Designing a minibinder against CheX

The target is the chemotaxis protein CheX from Nocardioides, possibly a single domain of it: MHPTTHPAIHVAPGAGDVMAMVNEVWSTFVDAAPLFPTSPIEADRSRSAQVRVTGAWSGMVTLEVSEVAARAVTRHMLAMSEITPEDVTDAIGELVNMIGGNVKSLMPEPSILSLPMVAAGHIAVPSEATEVTRLDLLWHDEPLILRIHSLENDTRSTP

The starting binder has 63 residues: MKEEEKEELEEMEEEFFEIVDKWEEYIKKFPGDPSNPFSRKFFMKIVRRHRKRLEELKREIDR

The predicted pose of the binder on its target:
Amino acid sequence: MHPTTHPAIHVAPGAGDVMAMVNEVWSTFVDAAPLFPTSPIEADRSRSAQVRVTGAWSGMVTLEVSEVAARAVTRHMLAMSEITPEDVTDAIGELVNMIGGNVKSLMPEPSILSLPMVAAGHIAVPSEATEVTRLDLLWHDEPLILRIHSLENDTRSTP
Amino acid sequence: MKEEEKEELEEMEEEFFEIVDKWEEYIKKFPGDPSNPFSRKFFMKIVRRHRKRLEELKREIDR
């Protein structure tokens, strides 16, 4: 059986591979307590971070967490109880940077990983971007949503 | 007393080195993008904050 899909020239990472990678990052840097898949969820009052991968494969990795989870993640990553809003920005940015770097490693090379962008609430994606992976997760009953979008046919060369 | 303070310092130093070892092991195992300095900068924030706490405790003990 040869399924043929030609609307894009990229391969998207598999959801299982993404989940395994997120679990590895999480258990190493955040907490041994597991992430649990859940049905689609919305984070009310959230913090988001995003990185771009540009190259042979181009896309975006976006992590959105509730503000409660963002603060708790930050305390765990720093191993400190007292944290600042800047610490939250840095920690959530680092998480998406690590996840984005691992996503980049799953995709065709060469490519470049951007610096993370962090914002309160949602970070919008371009309308031409295609969501290829979505994980809805709970950690200590707080929502985390990971999205991966593909930016297909990002070719610039017409010498 | 002074013995209790020395024990607290030793515990905090052990926690610090455990944190350092955990992050170093991760970077070796799953380097993400080793050309990206962001992870190293965040790790150094952790190191500086914990070293500062250790130095503050040492000064309190020496008073």

The site on CheX combines a nonpolar patch (Phe29, Met77, Leu78, Met98), an acidic stretch (Asp87, Asp90, Glu94), and an edge formed by Asn97 and the loop around Pro116. The binder meets it with two helices and their connecting loop. Below, Thr28, Phe29 and residues numbered above 63 are the target's; all others are the binder's.

All structures and shifts in binding here are computed, with none measured in the lab. Each design is compared with the parent, the best design so far.

1. Is p.Ile46Lys predicted to outperform the parent in binding CheX? No, it underperforms. Ile46, on the second helix, rests against target Leu78. Lysine still reaches Leu78 and adds a hydrogen bond to the Met77 backbone, but placing a charge on this nonpolar patch may cost more than the bond returns.

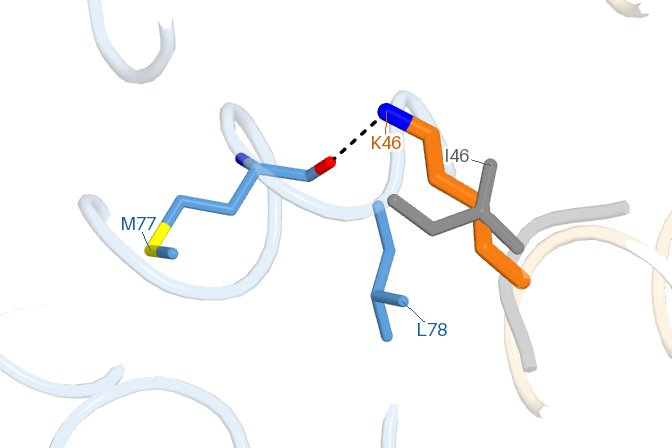
The p.Ile46Lys change, with the old side chain gray, the new one orange, and target Met77 and Leu78 blue. Only one of the repeated predictions is pictured each time, with dashes for its possible hydrogen bonds; the discussion ignores those that don't recur across predictions.

2. Which way does predicted binding move with p.Phe38Ser + p.Phe42Tyr + p.Arg49Glu? Downward. Along the second helix, Ser38 trades ring packing for a hydrogen bond to target Glu94, Tyr42 loses Leu78, and Glu49 gives up the salt bridge to Asp87. An acid probably suits this acidic stretch poorly, though any of the changes could be responsible.

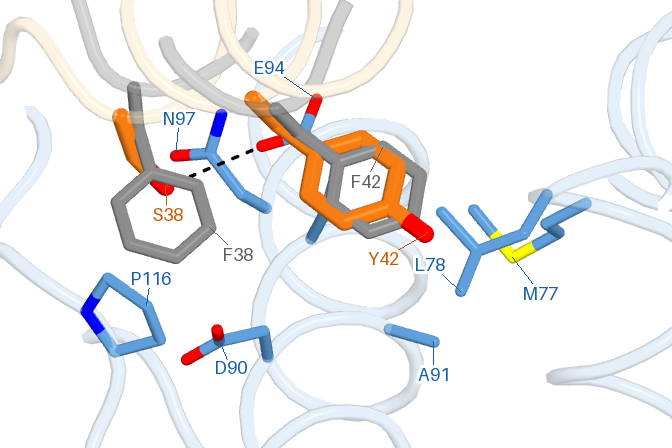
The p.Phe42Tyr and p.Phe38Ser changes near target Leu78, Glu94 and Pro116.

3. What happens to modelled binding with p.Arg49Lys? It likely goes up, and this design becomes the parent. Lysine keeps arginine's salt bridge to target Asp87 and its contact with Met80, and also lies against Leu78, which binder Lys45 releases. The slimmer side chain may fit better while supplying the same charge.

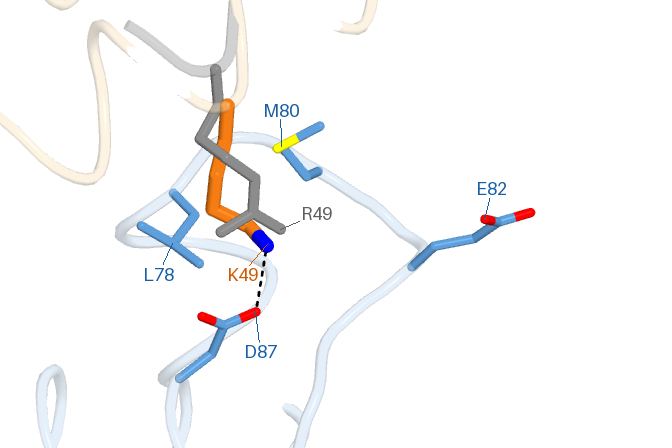
The p.Arg49Lys change near target Leu78, Met80 and Asp87.

4. Does p.Phe38Tyr retain less predicted affinity than the parent? No, about the same, so the parent stays. The ring still covers target Gly93, Glu94 and Pro116, and a new hydrogen bond to the Asp90 backbone brings no evident benefit.

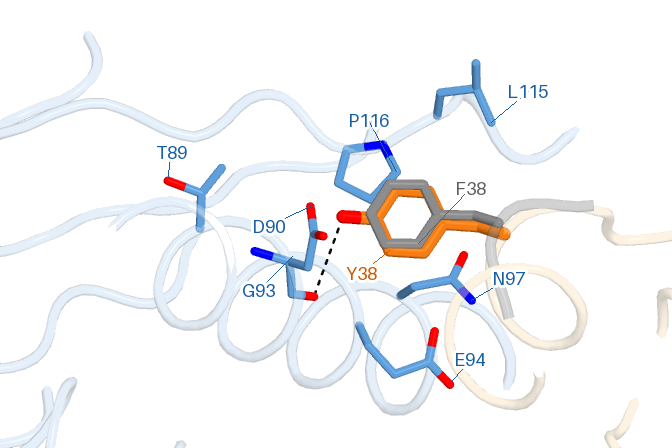
The p.Phe38Tyr change near target Asp90, Gly93, Glu94 and Pro116.

5. Is p.Met12Glu + p.Ser39Thr expected to bind better than the parent? Yes, and both changes carry forward. Thr39 preserves serine's hydrogen bonds to target Glu94 and Asn97 and, with an extra methyl group, also packs against Glu94. Position 12, on the first helix, has no stable target contact before or after. Either change could account for the gain.

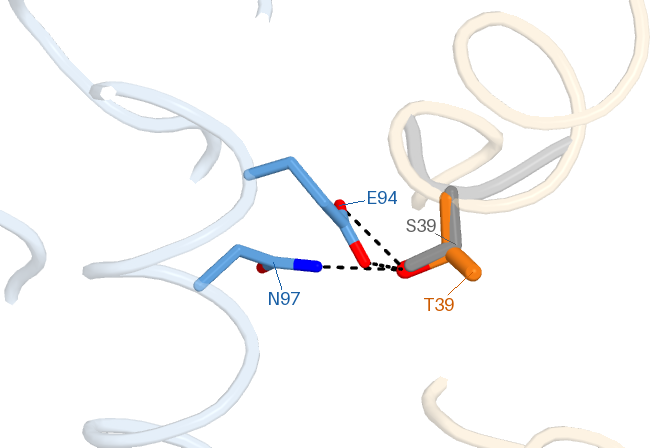
The p.Ser39Thr change beside target Glu94 and Asn97.

6. In which direction does p.Trp23Phe shift computed binding? Downward. From the first helix, Trp23 spans target Phe29, Met77, Glu94 and Met98. Phenylalanine reaches only Phe29, so the smaller ring may leave the patch underfilled in this parent.

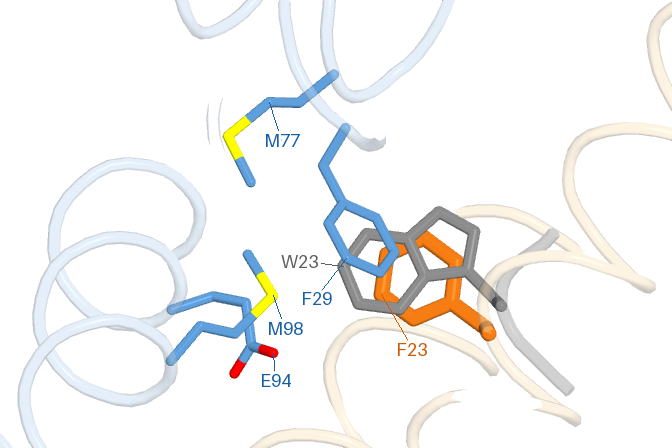
The p.Trp23Phe change near target Phe29, Met77, Glu94 and Met98.

7. What becomes of binding with p.Ile19Tyr + p.Asn36Ile + p.Phe38Asn? It is predicted to fall sharply. In the binder's loop, Ile36 loses asparagine's hydrogen bonds to target Asn97 and the Ser114 backbone, while Asn38 only grazes the surface the ring covered. Tyr19 gains hydrogen bonds to the backbones of Phe29 and Met77, apparently too little to compensate.

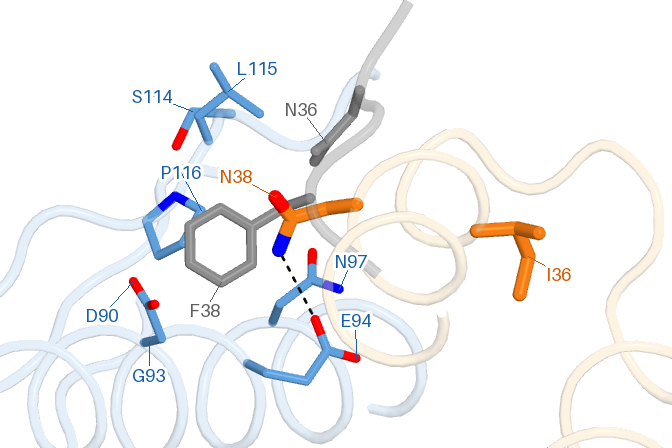
The p.Phe38Asn and p.Asn36Ile changes near target Asn97, Ser114, Leu115 and Pro116.

8. Does p.Phe30Ala hold less modelled affinity than the parent? No, it holds about as much, and is not adopted. Alanine drops this loop residue's contact with target Asn102, which suggests that the contact contributes little.

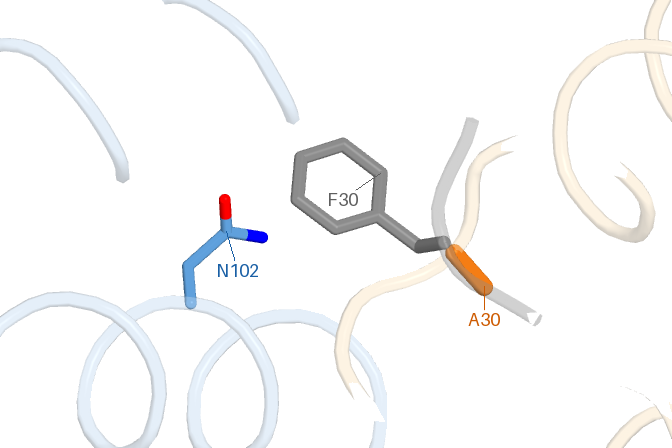
The p.Phe30Ala change beside target Asn102.

9. Does p.Thr39Ala beat the parent in predicted binding? No, it is on par, and Thr39 stays. Alanine loses the hydrogen bonds to target Glu94 and Asn97. Binder Tyr26 now bonds to Glu94, and binder Phe30 meets Asn97 and Leu113, which may offset the loss.

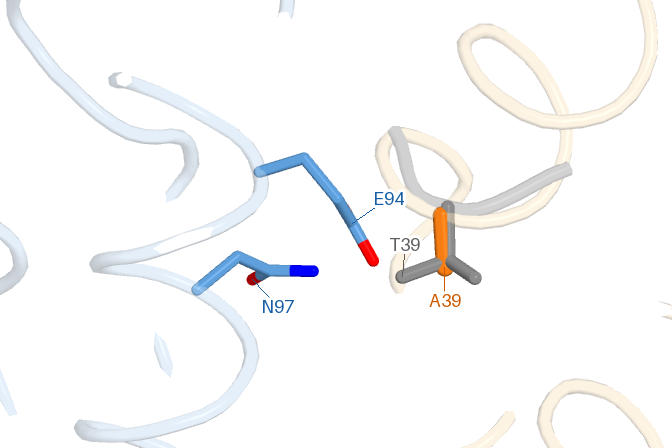
The p.Thr39Ala change beside target Glu94 and Asn97.

10. Where does modelled binding go with p.Trp23Tyr + p.Asn36Ser? Down. Tyr23 keeps only target Phe29 among tryptophan's partners, and the shorter Ser36 lets go of Asn97, Ser114 and Leu115. Both losses are plausible causes, despite a new salt bridge from binder Asp33 to target Lys104.

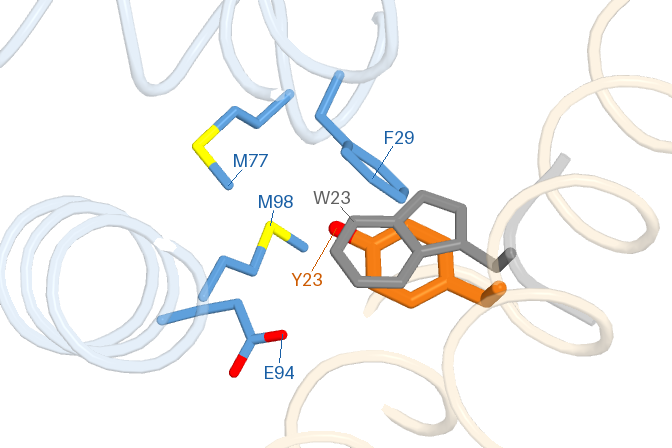
The p.Trp23Tyr change near target Phe29, Met77, Glu94 and Met98.

11. What happens to predicted binding with p.Trp23Asn? It drops steeply. The small, polar asparagine scarcely reaches target Phe29 and misses Met77, Glu94 and Met98, probably leaving nonpolar surface uncovered. Neighbouring binder Lys22 also loses contact with target Thr28.

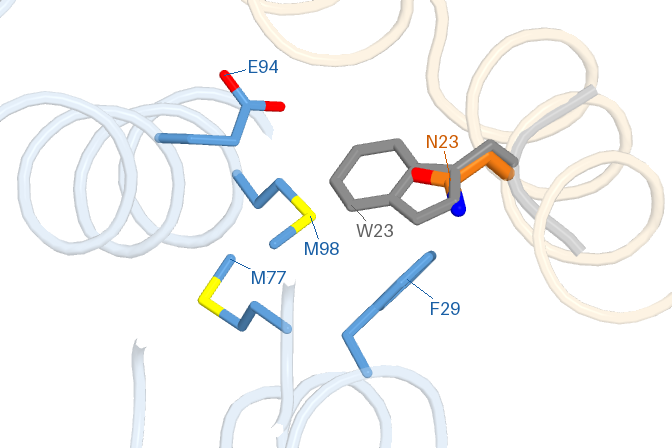
The p.Trp23Asn change near target Phe29, Met77, Glu94 and Met98.

12. Does p.Lys22His + p.Tyr26Phe retain less computed affinity than the parent? Yes, far less. On the first helix, His22 only brushes target Thr28, where lysine packed. Phe26, lacking the hydroxyl, keeps target Phe29 but exchanges Met98 for Thr28. The two effects cannot be separated here.

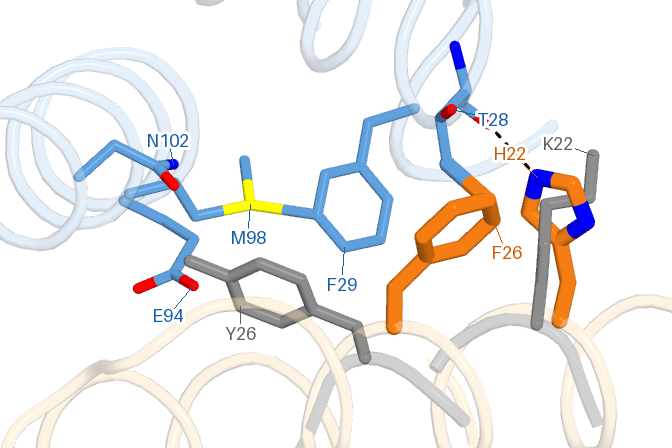
The p.Tyr26Phe and p.Lys22His changes near target Thr28, Phe29 and Met98.

13. Is p.Glu5Leu + p.Phe17Ala + p.Gly32Asp predicted to outperform the parent? Yes, and it becomes the new parent. Positions 5 and 17 lie in the first helix and 32 in the loop. None holds a stable contact with CheX before or after, so contacts do not explain the gain.

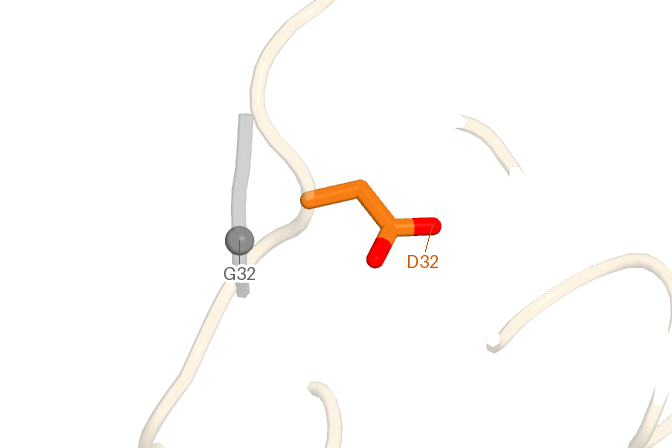
The p.Gly32Asp change, with no target residue close enough to draw.

14. Which way does p.Tyr26Leu move expected binding? Downward. Leucine touches target Phe29 and Met98 as tyrosine does, although binder Phe38 loses Leu115. Tyrosine's shape or hydroxyl may matter, but the contacts offer little explanation.

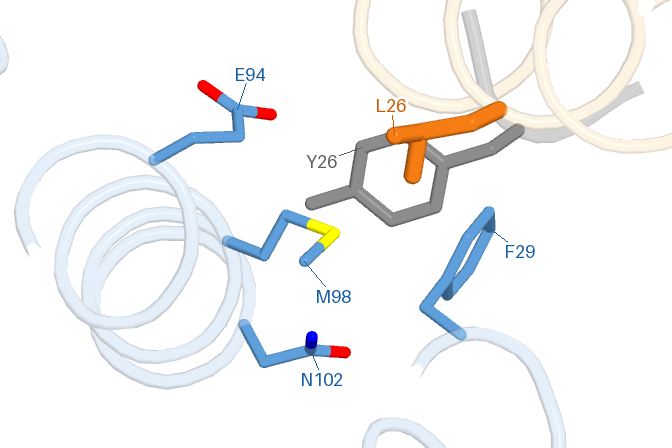
The p.Tyr26Leu change near target Phe29 and Met98.

15. What does p.Ile46Gly do to modelled binding? It likely weakens it. Without a side chain, position 46 hardly meets target Leu78, and binder Trp23 loses Met77. Glycine may also loosen the helix. Together with the lysine result, this suggests a preference for nonpolar bulk here.

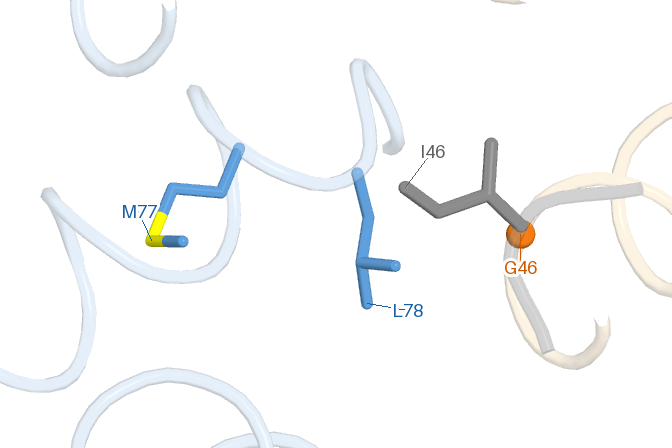
The p.Ile46Gly change beside target Met77 and Leu78.

16. Does p.Pro37Ile + p.Phe42Val keep less predicted affinity than the parent? Yes, much less. Val42 retains target Asp90 and Glu94 but loses Met77, Leu78 and Ala91. Ile37 gives up proline's faint contact with Leu115, and binder Asn36 loses its hydrogen bonds to CheX. Both poorer filling and a shifted loop could contribute.

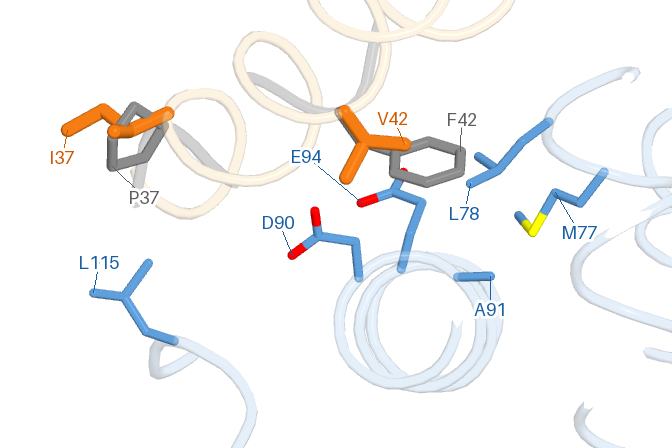
The p.Phe42Val and p.Pro37Ile changes near target Met77, Leu78, Ala91 and Leu115.

17. Is p.Phe30Arg + p.Phe42Asn + p.Ile46Phe expected to bind better than the parent? No, it fares far worse. The binder cannot be placed reliably on CheX, so its new contacts are unknown. In the parent, Phe42 and Ile46 both lean on target Leu78, and disturbing them together is a plausible cause, though Arg30 may share the blame.

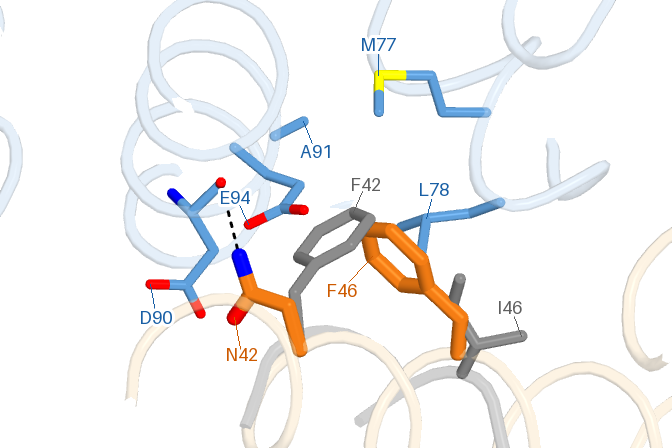
The p.Phe42Asn and p.Ile46Phe changes, drawn with target Met77, Leu78 and Glu94.

18. In which direction does computed binding move with p.Trp23Phe + p.Phe38Val + p.Glu55Lys? Neither; it stays about flat, and the parent stands. Phe23 again reaches only target Phe29, Val38 touches Asn97 and Pro116 in place of the ring's broader footprint, and position 55 remains off the interface. The contacts do not explain why Phe23 is tolerated here but not in design 6.

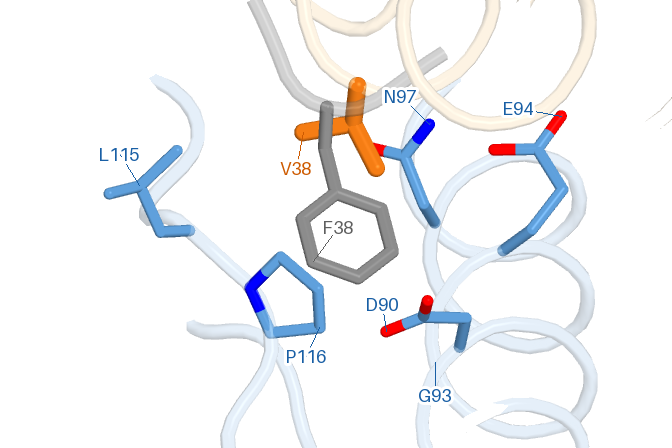
The p.Phe38Val change near target Glu94, Asn97 and Pro116.

19. What happens to predicted binding with p.Phe38Val alone? It likely stays put, so Phe38 remains. Valine keeps target Pro116 and adds Asn97 while losing Asp90, Gly93, Glu94 and Leu115. Binder Asn36 also loses its bonds to Asn97 and Ser114. A modest nonpolar side chain seems sufficient at position 38.

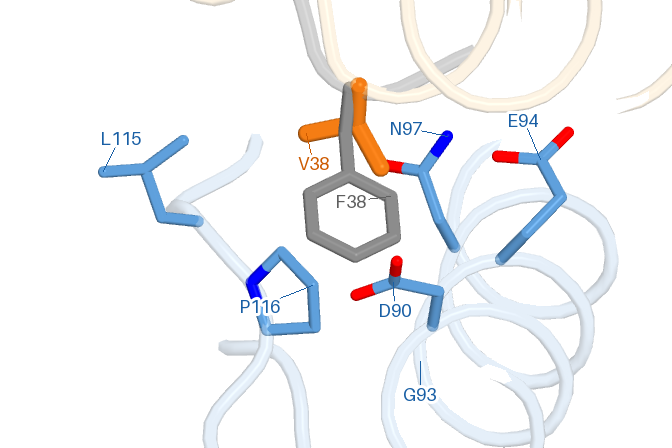
The p.Phe38Val change near target Gly93, Asn97, Leu115 and Pro116.

The best overall is design 13, which carries p.Glu5Leu + p.Met12Glu + p.Phe17Ala + p.Gly32Asp + p.Ser39Thr + p.Arg49Lys. Its interface is modelled with confidence, and it is predicted to bind far better than the start.

Its sequence is: MKEELKEELEEEEEEFAEIVDKWEEYIKKFPDDPSNPFTRKFFMKIVRKHRKRLEELKREIDR

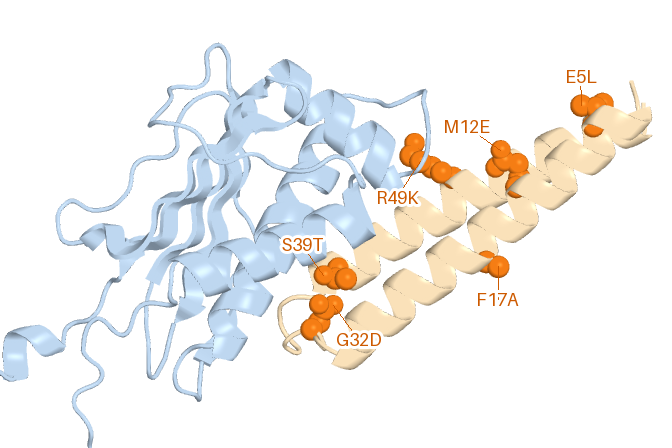
The final complex, with the target pale blue, the binder pale orange, and side chains that differ from the start as orange spheres.

The predictions favor a binder that covers the nonpolar patch of CheX: Trp23 and Tyr26 over target Phe29 and Met98, and Phe42 and Ile46 against Leu78. Positions 23, 26 and 46 are supported by single changes, while the case for Phe42, Lys22 and the hydrogen-bonding Asn36 rests on combined ones. Opposite target Asp87, they favor lysine over arginine at 49. Position 38 accepts phenylalanine, tyrosine or valine, and positions 30 and 39 tolerate alanine.

They disfavor a small polar residue at 23, leucine at 26, and lysine or glycine at 46. Smaller side chains at 42, small polar ones at 38 and an acid at 49 also look risky, though each appears only alongside other changes.